The target is the G5 domain-containing protein from Schumannella soli.

Target sequence: MANAAVESARHHPQSFAAPVASETPTATPTPDPVVRYETVTETAPVAFDRVTVDDATRAAGTTAVTTAGVDGELTRVYRVTYTDDVETARELQTETVSRAPVAEVTSRGTYVAPPAPRYVAPAPAAPAPPASSGGTVNPGGYCGNVGATGVAANGKTYTCGAKGPDANGKYHWNA

Starting nanobody sequence: EVQLVESGGGVVQPGGSLRLSCVASRITSRLSVMAWYRQTPGNQRDWLATILILGGTDYADSVKGRFTVSRDNAKNTVYLQMNSLRPEDTALYYCRDKVRDYWGQGTLVTVSS

Every structure here, and every verdict on whether a mutation helps or hurts binding, is computed rather than measured.

## Round 1: Lys98 to Leu

The interface is plausibly more stable after Lys98 to Leu, a mutation in the nanobody's CDR3 loop. Lysine lies against the target's Val46 and Ala47 and forms a salt bridge with its Asp49. Leucine gives up the bridge and the packing against Ala47, but keeps the Val46 contact and a hydrogen bond between its own backbone and that of Ala47.

Why would losing a salt bridge help? The nanobody's Tyr37 and Arg96 already engage Asp49, so another charge may add little, while a nonpolar side chain makes a good neighbor for valine. Leu98 enters the working design.

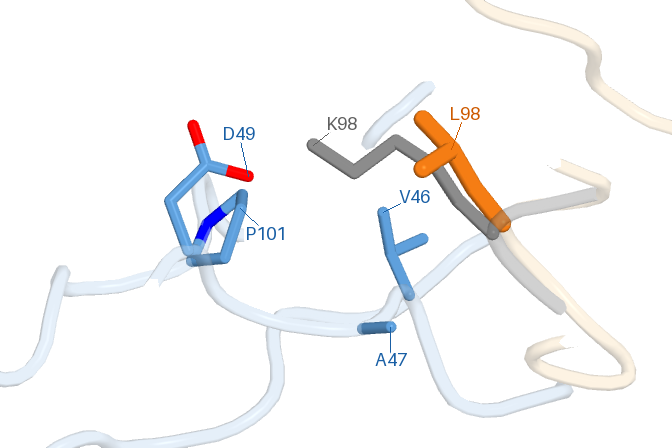
Lys98 to Leu near the target's Val46, Ala47 and Asp49, with the old side chain in gray, the new one in orange and target residues in blue. In every panel, a dashed line is a polar contact in that particular model; some don't hold up in repeat predictions, and the text doesn't count them.

## Round 2: Val33 to Ile and Ile53 to Ser

Pairing Val33 to Ile in CDR1 with Ile53 to Ser in CDR2 is likely an improvement. Valine touches the target's Leu74, and isoleucine, one carbon larger, reaches its Val46 too. At position 53, serine loses isoleucine's packing against the target's Leu92 and Glu95, but keeps the backbone hydrogen bond to Glu95 and adds one from its hydroxyl. Next door, the nanobody's Leu54 loses its own hydrogen bond and packing with Glu95.

The gain could come from fuller nonpolar packing, the new polar contact or both. The two mutations are carried forward together.

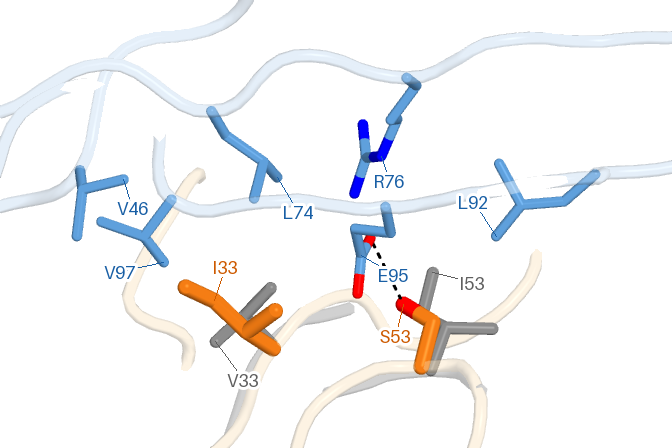
Val33 to Ile and Ile53 to Ser, with the target's Val46, Leu74, Leu92 and Glu95.

## Round 3: Arg96 to Tyr and Leu98 to Phe

Modeling suggests that Arg96 to Tyr with Leu98 to Phe, both in CDR3, greatly loosens binding relative to the working design. Arg96 normally forms a salt bridge with the target's Asp49 and a hydrogen bond to the backbone of its Phe48. Tyrosine cannot supply that charge, and phenylalanine may be too bulky for leucine's spot. The variant cannot be placed reliably on the target, so both explanations are inferences. Neither mutation stays.

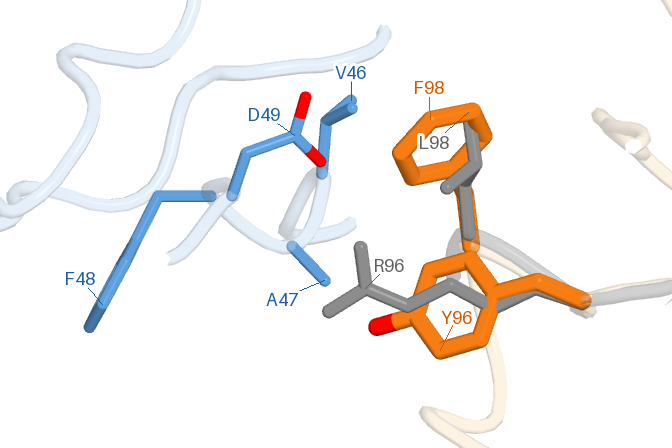
Arg96 to Tyr and Leu98 to Phe, overlaid on the working design's pose beside the target's Val46, Ala47, Phe48 and Asp49.

## Round 4: Arg96 to Tyr and Leu98 to Tyr

The form carrying Arg96 to Tyr and Leu98 to Tyr is predicted to perform far worse than the working design. Again no trustworthy binding arrangement emerges. Adding a hydroxyl to the ring at position 98 does not rescue a variant that still lacks arginine's charge for the target's Asp49, though this round cannot divide the blame between the mutations. Both are dropped.

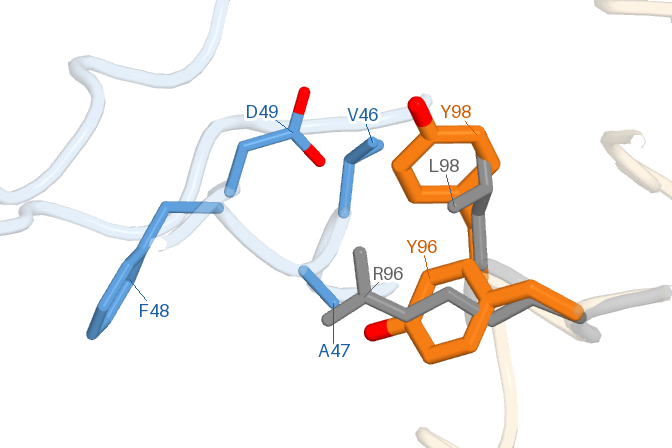
Arg96 to Tyr and Leu98 to Tyr, overlaid on the working design's pose along the target's Val46 through Asp49.

## Round 5: Ser53 to Tyr

After Ser53 to Tyr, the interface is plausibly much less stable. Serine holds the target's Glu95 through both backbone and side chain. Tyrosine also has a hydroxyl, but carries it at the far end of a large ring, probably too far out to make the same bond. The variant's position is too uncertain to check this, and Ser53 remains.

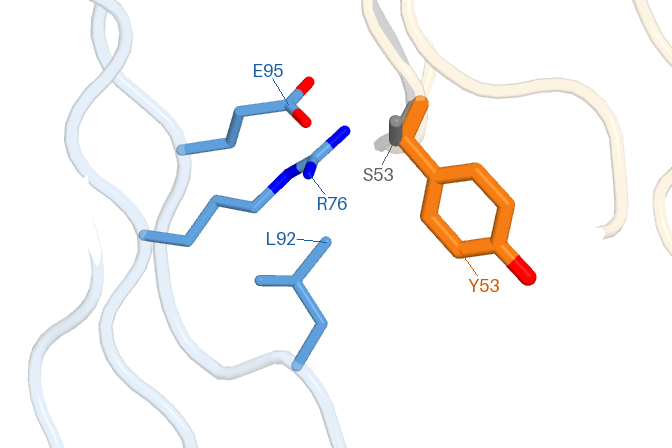
Ser53 to Tyr, superimposed on the working design's pose near the target's Arg76, Leu92 and Glu95.

## Round 6: Ile33 to Asn

Ile33 to Asn is likely a major setback. Isoleucine rests against the target's Val46 and Leu74, whereas the asparagine variant yields no dependable picture of the complex. Asparagine is similar in size but polar, and burying its amide against those oily side chains would presumably cost hydrogen bonds to water without replacing them. The working design keeps Ile33.

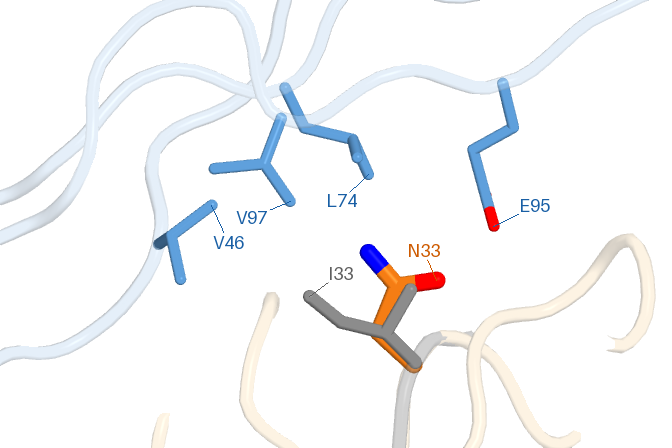
Ile33 to Asn, superimposed on the working design's pose near the target's Val46, Leu74, Glu95 and Val97.

## Round 7: Leu98 to Tyr

The modeled complex suggests that Leu98 to Tyr, this time alone, weakens binding sharply. The contacts do not explain why. Tyrosine preserves the packing against the target's Val46 and the backbone bond with its Ala47, and the nanobody's Ser32 even gains a hydrogen bond to the target's Glu95. Still, we learn that tyrosine is disfavored here even with Arg96 intact. Leu98 stays.

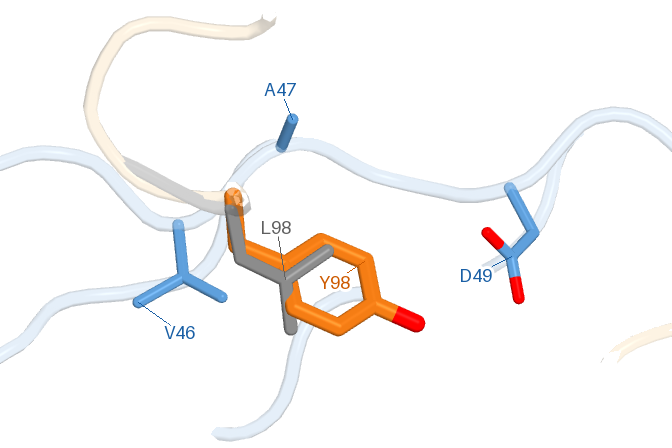
Leu98 to Tyr beside the target's Val46, Ala47 and Asp49.

## Round 8: Leu98 to Asp and Val99 to Leu

With Leu98 to Asp and Val99 to Leu, the nanobody is expected to fare far worse than the working design. Its placement is unreliable, leaving only the old contacts to reason from. Aspartate would put a negative charge by the target's nonpolar Val46 and near its acidic Asp49. Val99 only grazes the target's Ala44, Pro45, Leu74 and Arg76, and a larger leucine might fit awkwardly there. Either could be responsible, and neither is kept.

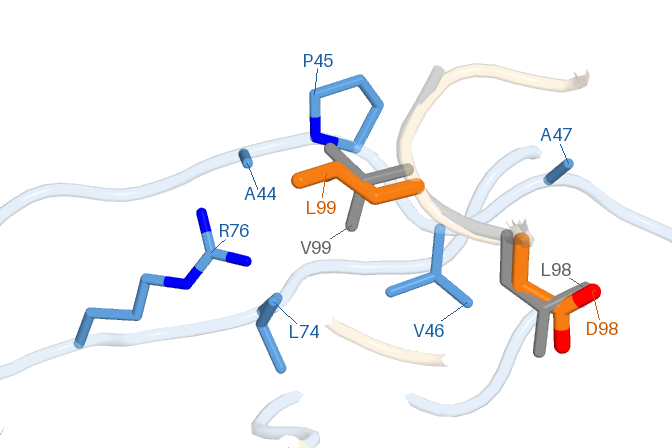
Leu98 to Asp and Val99 to Leu, laid over the working design's pose with the target's Ala44 through Ala47, Leu74 and Arg76.

## Round 9: Asp101 to Tyr

The interface is plausibly less stable after Asp101 to Tyr in CDR3. Aspartate leans on the target's Ala47. Tyrosine keeps that contact, extends to the target's Pro45 and Asp71, and hydrogen-bonds to the latter. Meanwhile, the nanobody's Ile33 loses touch with the target's Val46. The new contacts may be worth less than the packing they disturb, so a longer reach is no guarantee of progress. Asp101 is retained.

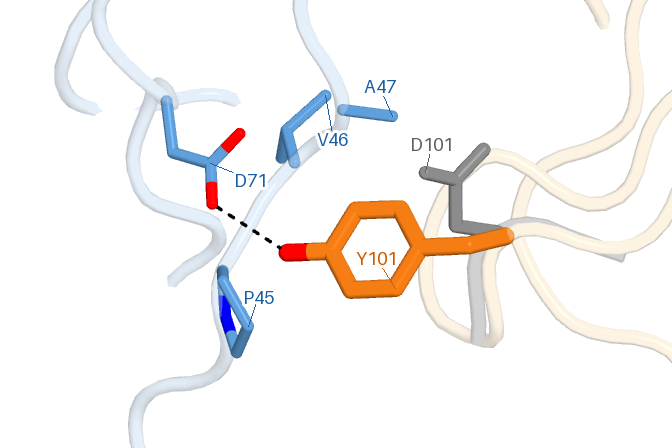
Asp101 to Tyr with the target's Pro45, Val46, Ala47 and Asp71.

## Round 10: Ser32 to Glu

Ser32 to Glu in CDR1 is likely a step forward. Serine hydrogen-bonds to the target's Arg76 in the starting complex, but only brushes it in the working design. Glutamate forms a salt bridge with that arginine, probably because it offers both extra length and a complementary charge. Glu32 joins Ile33, Ser53 and Leu98 in the working design.

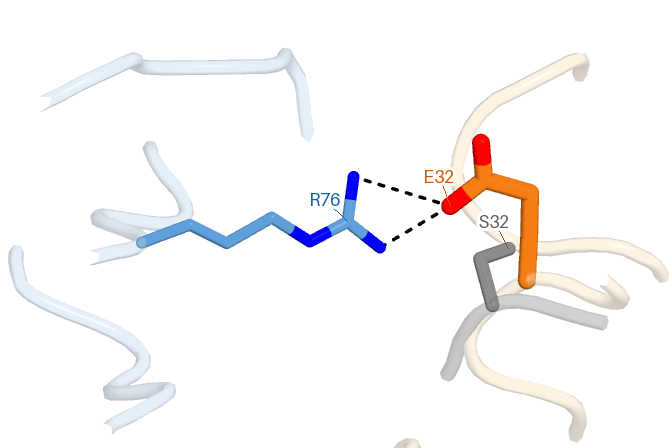
Ser32 to Glu next to the target's Arg76.

## Round 11: Glu32 to Ser and Leu98 to Lys

The modeled complex suggests that restoring two starting residues, through Glu32 to Ser and Leu98 to Lys, loosens binding a great deal. Serine gives up the salt bridge to the target's Arg76. Leu98, in the current working design, contributes just its backbone bond with the target's Ala47. Lysine keeps this, adds another hydrogen bond to that backbone, touches the target's Val46 and pairs with its Asp49. Despite those additions, the combination loses out and is discarded.

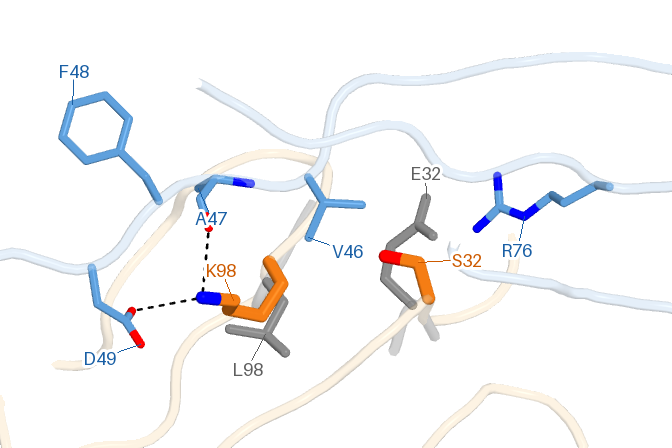
Glu32 to Ser and Leu98 to Lys, with the target's Val46, Ala47, Asp49 and Arg76.

## Round 12: Leu98 to Lys

With Leu98 to Lys alone, the nanobody is predicted to perform worse than the working design. Lysine makes the same added contacts with the target's Val46, Ala47 and Asp49, so contacts alone do not account for the result. As in round 1, leucine is preferred, perhaps because stripping water from lysine's charge costs more than the new bonds repay.

The drop is smaller than in round 11, where Glu32 is also removed, which supports a real contribution from the glutamate. Leu98 keeps its place.

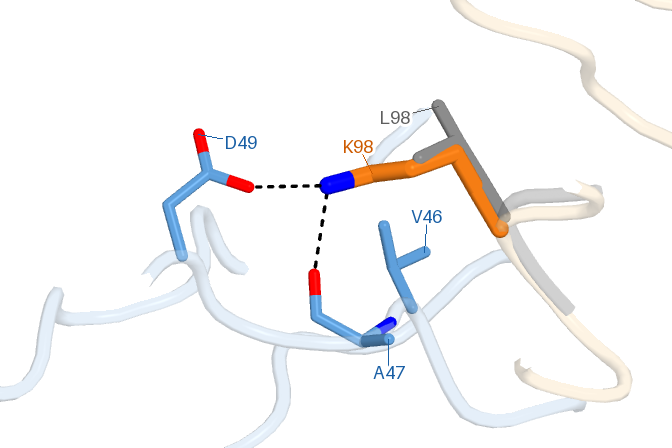
Leu98 to Lys alongside the target's Val46, Ala47 and Asp49.

## Round 13: Asp101 to Ser

Asp101 to Ser leaves an interface that is plausibly less stable. Aspartate sits against the target's Ala47, while the shorter serine hardly reaches it. Lost packing is a reasonable explanation, although the missing charge could also matter, since both uncharged replacements, large tyrosine and small serine, fall short. The working design keeps Asp101.

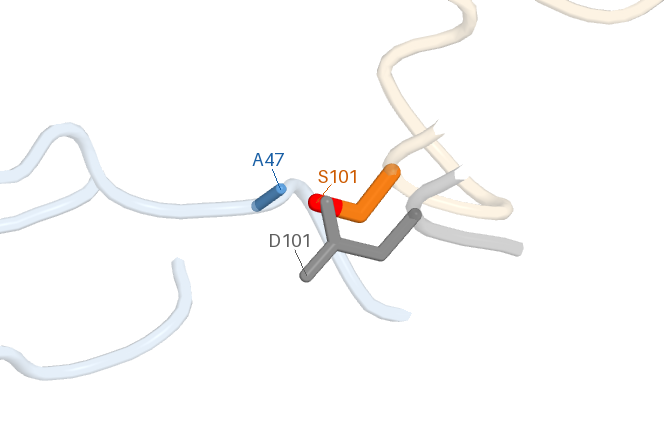
Asp101 to Ser beside the target's Ala47.

## Round 14: Ser53 to Pro and Leu54 to Val

Combining Ser53 to Pro with Leu54 to Val in CDR2 is likely a large step backward. No convincing bound arrangement is found, but the old contacts offer clues. Proline has neither a backbone NH nor a hydroxyl to donate hydrogen bonds to the target's Glu95. Valine is shorter than leucine and may not reach the target's Leu92 and Thr94 as well. The effects cannot be separated, and both mutations are left behind.

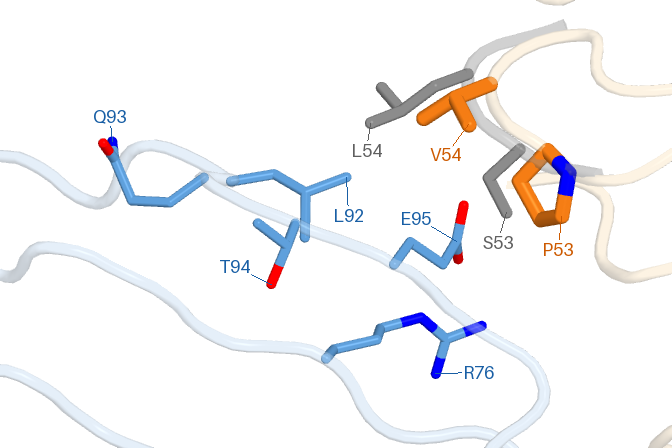
Ser53 to Pro and Leu54 to Val, laid over the working design's pose near the target's Leu92, Gln93, Thr94 and Glu95.

## Round 15: Glu32 to Tyr

The modeled complex suggests that Glu32 to Tyr makes binding much weaker. The salt bridge to the target's Arg76 disappears, and tyrosine finds no consistent partner. The nanobody also shifts on the target, and its Ile33 loses contact with the target's Val46. The charge pair may therefore help hold the neighboring packing in place. Glu32 stays.

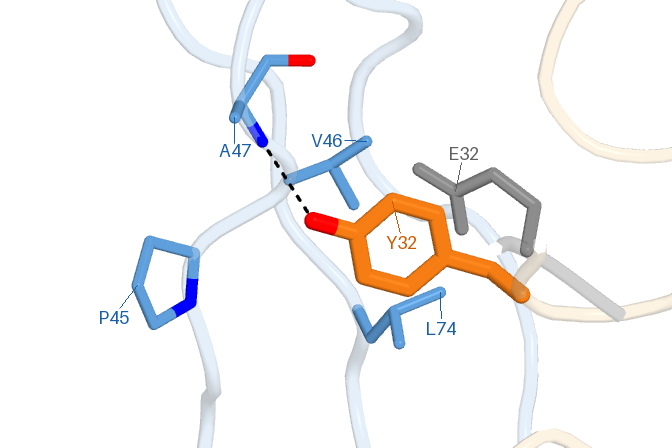
Glu32 to Tyr, with the previous nanobody overlaid on the new pose near the target's Pro45, Val46, Ala47 and Leu74.

## The final design

The best design overall comes from round 10 and carries Ser32 to Glu, Val33 to Ile, Ile53 to Ser and Lys98 to Leu. It is predicted to be far better than the starting nanobody, with moderate confidence in the modeled interface.

Final sequence: EVQLVESGGGVVQPGGSLRLSCVASRITSRLEIMAWYRQTPGNQRDWLATILSLGGTDYADSVKGRFTVSRDNAKNTVYLQMNSLRPEDTALYYCRDLVRDYWGQGTLVTVSS

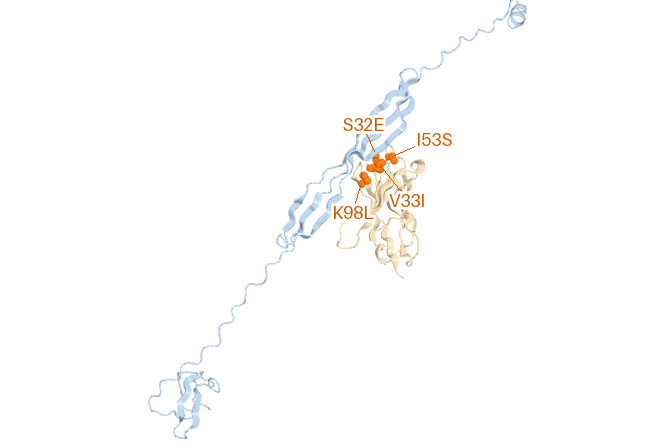
The whole final complex, with the target in pale blue, the nanobody in pale orange and side chains that differ from the start as orange spheres.

## What this target wants

In CDR1, the predictions favor glutamate at position 32 to pair with the target's Arg76, and a nonpolar isoleucine at 33 against its Val46 and Leu74. In CDR2, they favor a small hydrogen-bond donor at 53 for the target's Glu95, with Leu54 covering its Leu92 and Thr94.

In CDR3, the preferred design keeps Arg96 for the target's Asp49 and Phe48 backbone, despite the like charge of its nearby Arg50, although Arg96 is never mutated alone. Leucine beats lysine and tyrosine at 98, and aspartate beats serine and tyrosine at 101, both beside the target's Ala47. The framework adds contacts that no round tests: Tyr37 meets the target's Asp49, and Gln44 its Val51 and Thr52.

The predictions argue against tyrosine at 32, 53, 98 or 101 and polar asparagine at 33. Tyrosine at 96, proline at 53, and phenylalanine or aspartate at 98 also look risky, though they appear only in paired mutations. Across these models, a side chain of suitable size and polarity seems to matter more than one that simply adds contacts.